# Substitutions in a minibinder against a DUF1822 family protein

The target is a DUF1822 family protein from Cyanophyceae.

Target sequence: MRSREIKDDIIERAKKITLGLSADSQQVDLVVSQWLAENQEVGFLFQVHPTKDNEFLPLGLKLKVMLESDSEEVEAQEADSWIQIALTELPGKLVTVKISLYDESVTEGFVA

Starting binder sequence: ELEELSPAELLRLIREFARRLRRAIEEGDEDEAMRIFGEFFENVVMRIMSSRELRRELSSSLREFNDEFHDPYREYRYRRATWWDQ

Backbone model:
């Protein structure tokens, strides 16, 4: 196997997100990649995937990323198997991720 | 970066990685498929996602790649990730 020059360390973390009350809860997986990008910025890739044998995300599931002065949001459509948001931010800045379905939400914070 | 790749060059790479990945999957070579995903992520995905202009120009092509290889791509990501406790 050709050895790989690993250009940069990529930090990859994942979390099972539960939205809603126990019996009717929906679960999705949040996967986060973080790396050192150009210009001394930190790159993030946030992805949301269905769990288990589910083929699609719950219709209407939203992924929102909030920065100090900006935000981006995507919403799962019918038959979407994943959604994602990518961005870069200056070191030390707060990046907040919100995953929501209807009136339920979970928020995660990251420092770049 | 010693060289900057154009959107056309990156699109060509996306297509080449897709061909390589299809072959590895057809042959049942899981280790090779995971290696190809790693190369793709490190050399193509990260480069595109670090540039707003490239994201704008190539997001649909990356979407098509990810849609074609959805299940094995998810497996690659899950194997690399450290999972949070709740």
């Amino acid at each position: 196997m050709r050895s790989r020059e690993i250009k940069d360390d990529i930090i990859e973390r994942a979390k099972k997100i539960t939205l809603g009350l126990s019996a009717d809860s929906q679960q999705v997986d949040l996967v986060v990649s973080q790396w050192l990008a150009e210009n001394q910025e930190v790159g993030f890739l946030f992805q949301v995937h269905p769990t288990k044998d589910n083929e699609f995300l719950p219709l209407g599931l939203k992924l929102k990323v909030m920065l100090e002065s900006d935000s981006e949001e995507v919403e799962a459509q019918e038959a979407d198997s994943w959604i994602q948001i990518a961005l870069t931010e200056l070191p030390g800045k707060l990046v907040t991720v919100k995953i929501s379905l209807y009136d339920e939400s979970v928020t995660e914070g990251f420092v770049a | 970066e010693l060289e900057e790749l154009s959107p056309a060059e990156l699109l060509r790479l996306i297509r080449e990685f897709a061909r390589r990945l299809r072959r590895a999957i057809e042959e049942g070579d899981e280790d090779e498929a995971m290696r190809i995903f790693g190369e793709f992520f490190e050399n193509v995905v990260m480069r595109i996602m670090s540039s707003r202009e490239l994201r704008r120009e190539l997001s649909s092509s990356l979407r098509e790649f990810n849609d074609e290889f959805h299940d094995p791509y998810r497996e690659y990501r899950y194997r690399r990730a450290t999972w949070w406790d709740q």

All structures and outcomes here are computational predictions, not experimental measurements.

Mutant 1. S50A, R55Y and R74Y together rank lower than the starting design, which is retained. Originally, S50 in binder helix 2 hydrogen-bonds to target W35, while in helix 3, R55 touches target A86 and R74 engages target H49 and the P50 backbone. The mutant cannot be placed reliably, and no single substitution can be blamed.

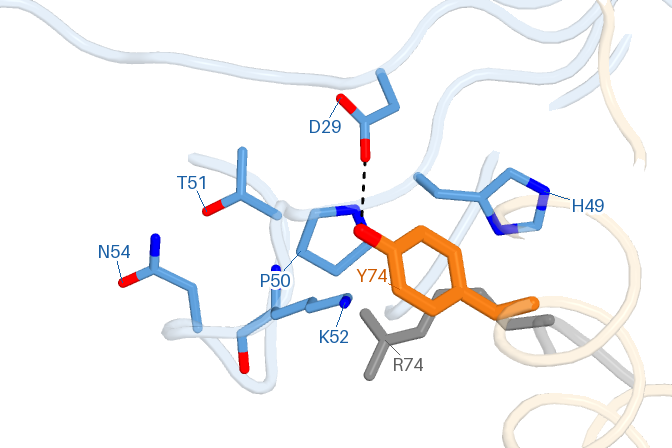
R74Y near target H49 and P50, with the old side chain gray, the new one orange and target residues blue. In every panel, a dashed line is a polar contact in that particular model; the description keeps to bonds found in a majority of the models.

Mutant 2. Combining S50V, W83V and Q86E is expected to hurt. Valine lacks the hydroxyl that S50 offers target W35. In the binder's C-terminal loop, W83 originally covers target A14, K15 and D29, and Q86 rests against target K15. The new binding arrangement is uncertain.

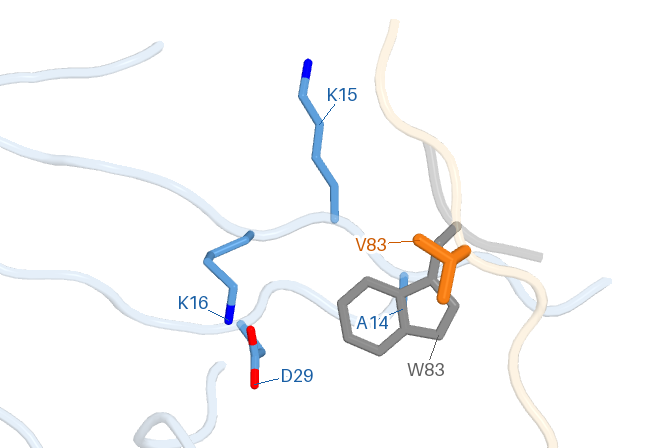
W83V beside target A14, K15, K16 and D29.

Mutant 3. W83V alone also ranks lower, so the starting design stays. This substitution is enough to leave the binder without a dependable placement, probably because valine is too small to cover the target strand surface that the indole ring spans.

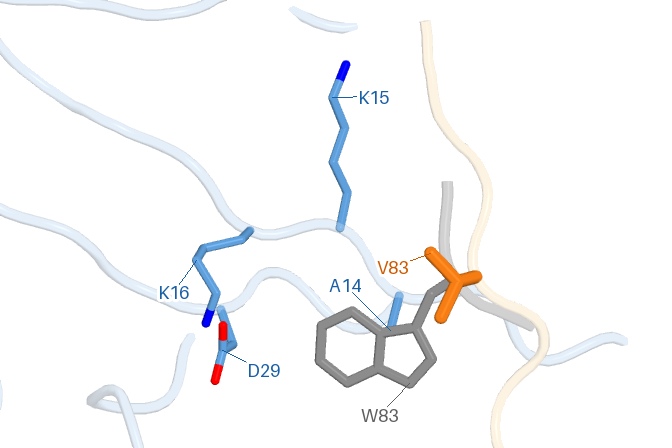
W83V with target residues A14 to K16 and D29.

Mutant 4. E1L, R35P and R80Y leave the ranking about level and are not kept. Binder R80 gives up its salt bridge to target E12, and none of the new residues holds a lasting contact. Gains elsewhere, including a salt bridge from binder D85 to target K15, may compensate.

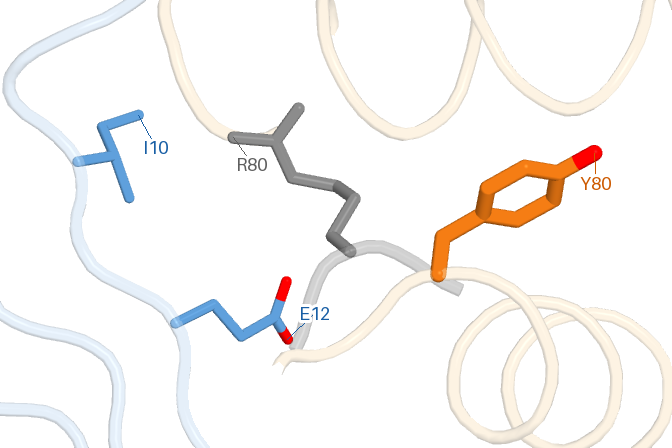
R80Y near target I10 and E12.

Mutant 5. With E1M, R77I and W84Y, the binder ranks higher and becomes the best design so far. In helix 3, I77 still packs against target V31 but lacks arginine's polar bonds to target E12, S33 and Q47. Y84 preserves the backbone hydrogen bond with target A14 while losing target F110, and M1 has no stable partner. These changes are mostly losses and do not explain the improvement.

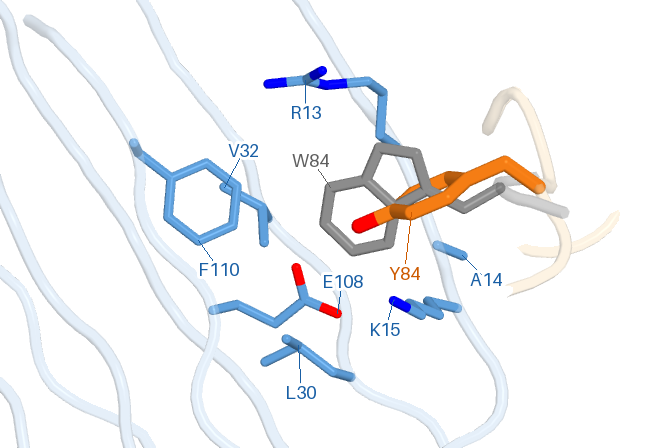
W84Y among target R13, A14, K15 and F110.

Mutant 6. N66D is neutral against the new best design and is set aside. Aspartate, similar in size to asparagine, lies against target W82 from the same helix 3 position.

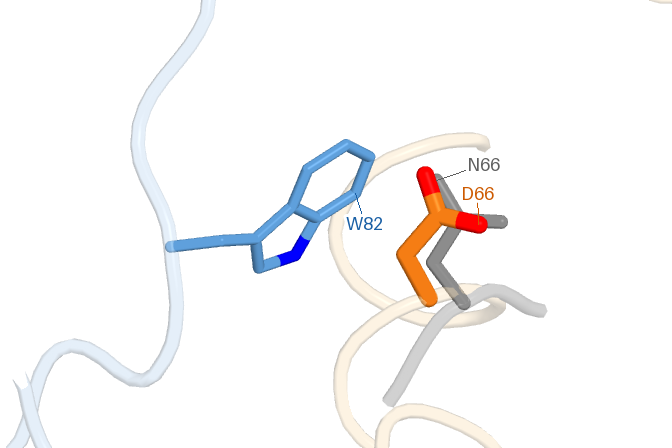
N66D next to target W82.

Mutant 7. N66M is expected to help and is carried forward. Methionine also meets target W82, which gains packing from binder R63 and a hydrogen bond from binder D67. A flexible, nonpolar side chain plausibly fits the indole better than short, polar asparagine or aspartate.

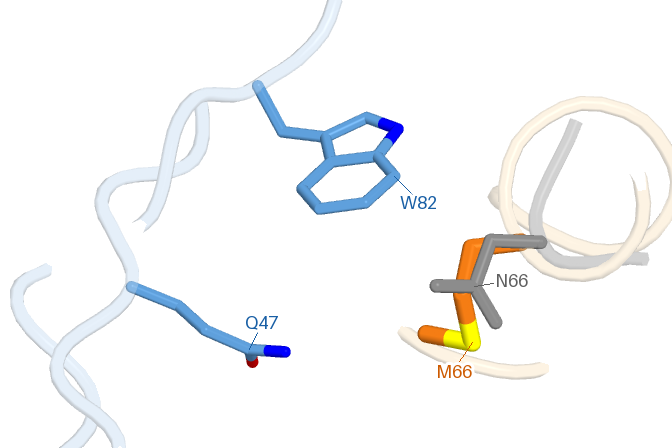
N66M with target Q47 and W82.

Mutant 8. L2R makes little difference and is not adopted. Neither side chain at this N-terminal loop position engages the target consistently.

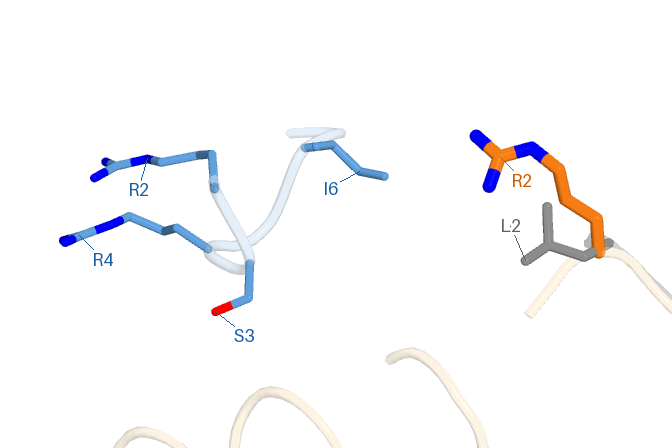
Binder substitution L2R near target R2, S3, R4 and I6.

Mutant 9. M1F, E42D and R47T rank lower as a group and are dropped. In helix 2, D42 settles against target I10, which E42 only grazes, while binder M46 loses that partner. F1 and T47 make no persistent contacts. Exchanging methionine for a carboxylate beside isoleucine may be unfavorable, although the substitutions are not separated.

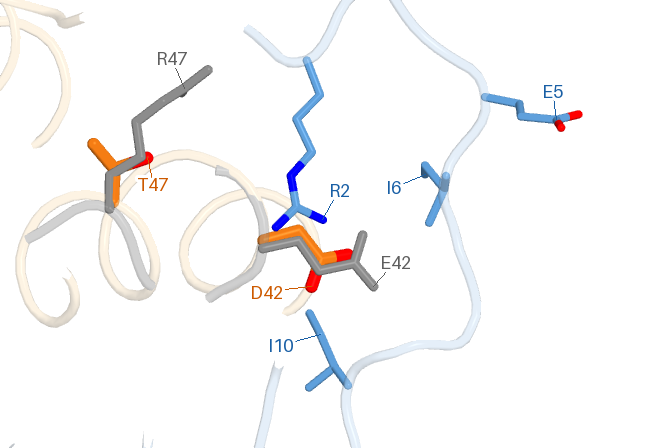
E42D and R47T with target R2, E5, I6 and I10.

Mutant 10. S50L ranks higher, giving a new best design so far. The serine hydrogen bond to target W35 gives way to leucine packing against target A86 and L87, and the binder shifts. Binder E42, V45 and M46 gain target W35, L45 and F44, respectively, although M46 leaves target I10 and M49 leaves target W35 and L45. Leucine appears to seat helix 2 better on these hydrophobic strands.

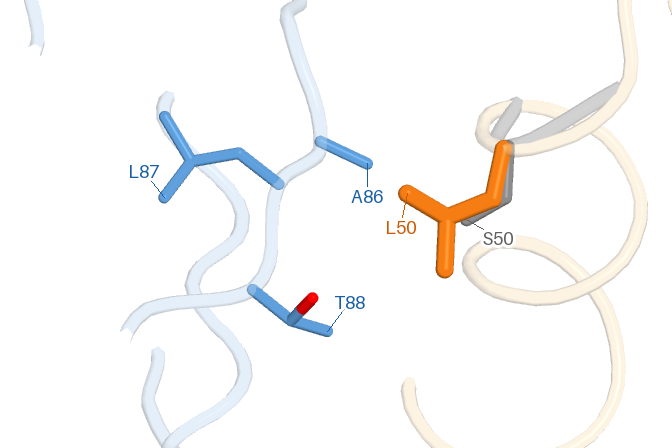
S50L near target A86, L87 and T88, with the old binder superimposed on the new pose.

Mutant 11. L2R, F69N and Y73I rank far lower and are discarded. In helix 3, isoleucine loses the packing of Y73 against target H49, and binder M46 also parts from target F44 and L45. F69 has no regular target contact but might support the binder's fold. The earlier neutrality of L2R points tentatively to the other two substitutions.

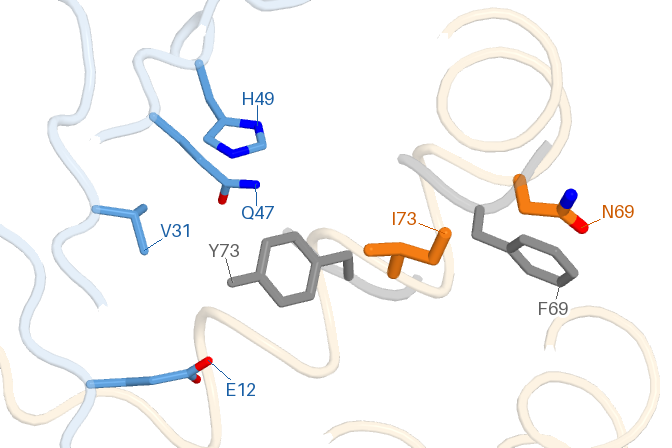
Y73I and F69N with target E12, V31, Q47 and H49.

Mutant 12. R63K, I77Q and A81Y are expected to hurt greatly and are not kept. K63 preserves the salt bridge to target D80, but Q77 only brushes target V31, where isoleucine packs. Y81 meets target A14 instead of E12, and neighboring binder T82 loses its backbone hydrogen bond to target E12. Both poorer packing and disturbed strand pairing may contribute.

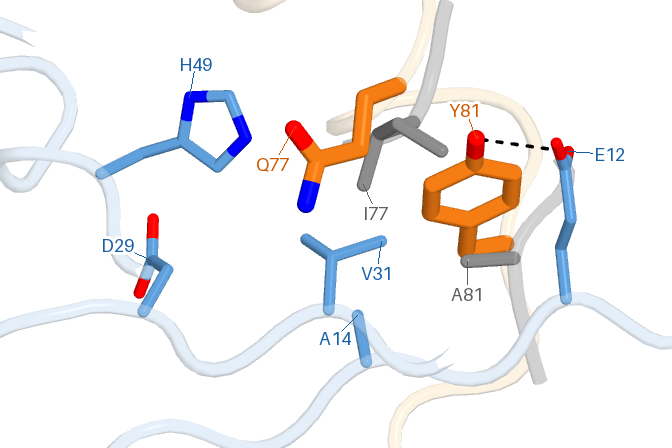
I77Q and A81Y near target E12, A14 and V31.

Mutant 13. M46V by itself ranks far below the best design so far. From helix 2, methionine reaches target W35, G43, F44, L45 and A86, whereas valine retains only W35. Binder L50 also loses target A86. The short, branched side chain seems unable to fill this hydrophobic patch.

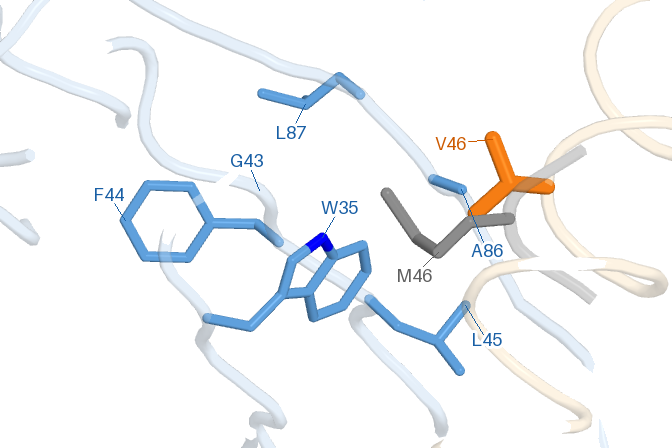
M46V among target W35, G43, F44, L45 and A86.

Mutant 14. A81V ranks much lower and is rejected. Just beyond helix 3, valine adds target R13 and A14 to alanine's contact with target E12. However, binder V45 and M46 both lose target L45, and M46 loses target F44. Extra bulk in the loop may lever helix 2 out of position.

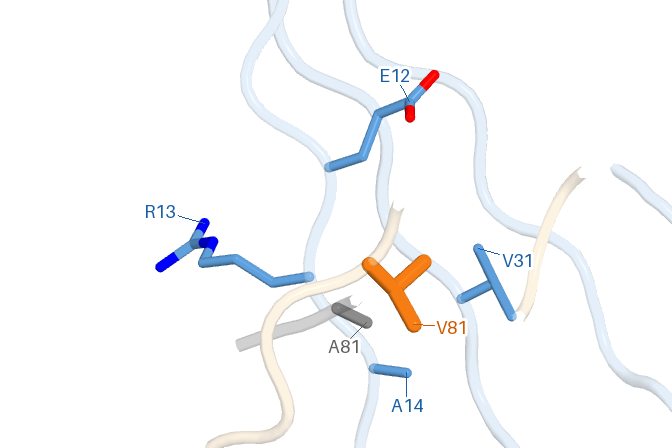
A81V beside target E12, R13, A14 and V31.

Mutant 15. M34F, R35E and D67E are expected to hurt substantially and are left behind. In helix 2, E35 forms a salt bridge with target K7, while F34 finds no lasting partner. In helix 3, E67 loses aspartate's hydrogen bond to target S81. Helix 2 also sheds contacts with target W35, F44 and L45, which may outweigh the new charge pair.

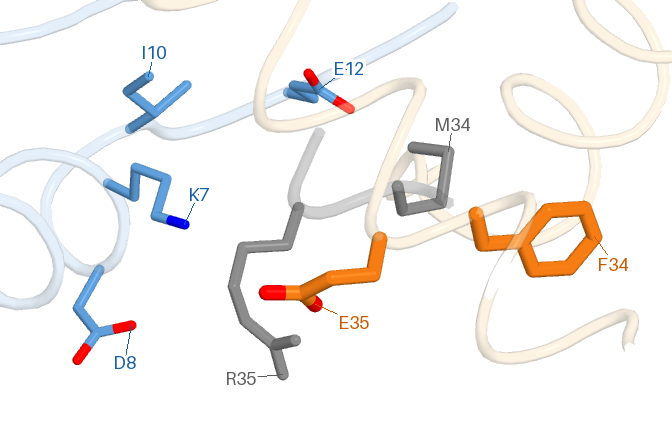
R35E and M34F near target K7, D8, I10 and E12.

Mutant 16. L62V, M66V and W83M rank far lower, leaving the best design so far unchanged. Beforehand, L62 skims target Q84, M66 rests on target W82, and W83 spans target A14 to K16 and D29. The mutant's placement is too uncertain to assign contacts, but the result fits the earlier single substitutions favoring M66 and W83.

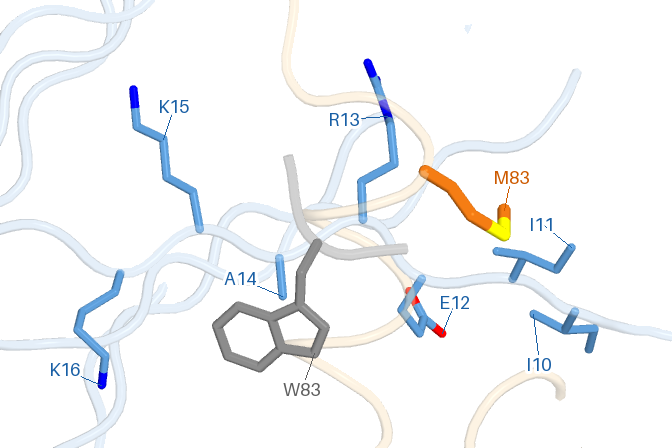
W83M near target residues I10 to K16, with the mutant superimposed on the earlier design's pose.

Mutant 17. Together, R35E, V45I and A81V rank much lower and are not retained. E35 only grazes target K7, and I45 has a weaker contact with target L45 than valine does. V81 again touches target E12 to A14 while binder M46 loses target F44 and L45. This echoes mutant 14, so A81V could account for much of the decline.

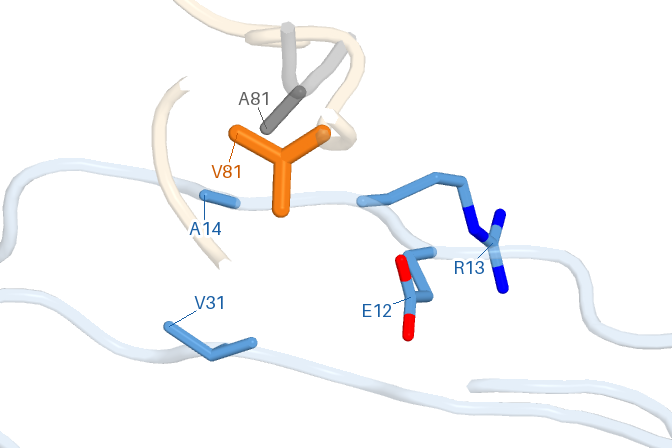
A81V with target residues E12 to A14 and V31.

Mutant 18. D85N ranks about the same and is not adopted. In the C-terminal loop, asparagine still packs against target K15. It loses the salt bridge to that lysine but also removes a negative charge near target E108, and the effects may cancel.

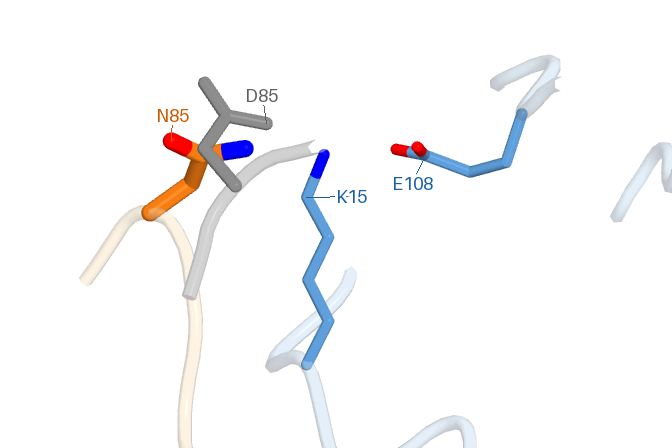
D85N near target K15 and E108.

The best design overall is mutant 10, which carries E1M, S50L, N66M, R77I and W84Y and ranks far higher than the start, with a confidently predicted interface.

Final binder sequence: MLEELSPAELLRLIREFARRLRRAIEEGDEDEAMRIFGEFFENVVMRIMLSRELRRELSSSLREFMDEFHDPYREYIYRRATWYDQ

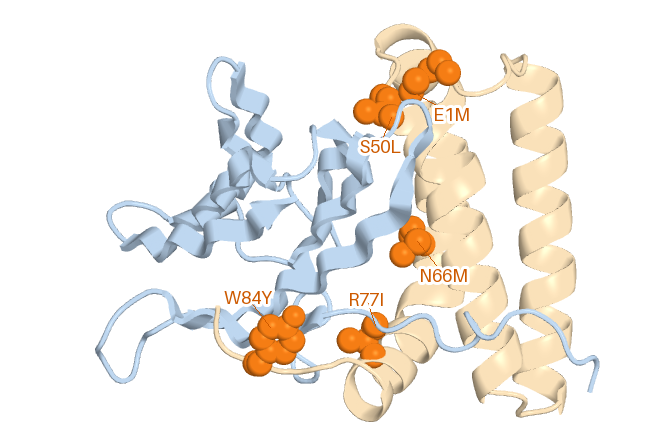
The final complex, with the target pale blue, the binder pale orange and side chains that differ from the start as orange spheres.

The predictions favor a binder that covers the target's hydrophobic strands with nonpolar side chains from helix 2. A long methionine at position 46 spans the patch around target W35, F44 and L45, supported by binder F41, V45 and M49. At position 50, leucine against target A86 and L87 is preferred to serine.

Along helix 3, the favored design places methionine at position 66 against target W82. It also has an aromatic Y73 against target H49 and a nonpolar I77 against target V31, although the evidence for these two comes only from combined substitutions. Polar contacts flank this packing, with binder R63 pairing with target D80, D67 bonding to target S81, and R74 reaching the target's loop backbone around P50.

In the C-terminal loop, the predictions favor a small alanine at position 81 and a large tryptophan at position 83, alongside backbone pairing of T82 and Y84 with the target's E12 to A14 segment. The changes to avoid are shrinking binder M46 or W83 and enlarging A81, since an added local contact is not expected to help binding when it costs the hydrophobic packing of helix 2.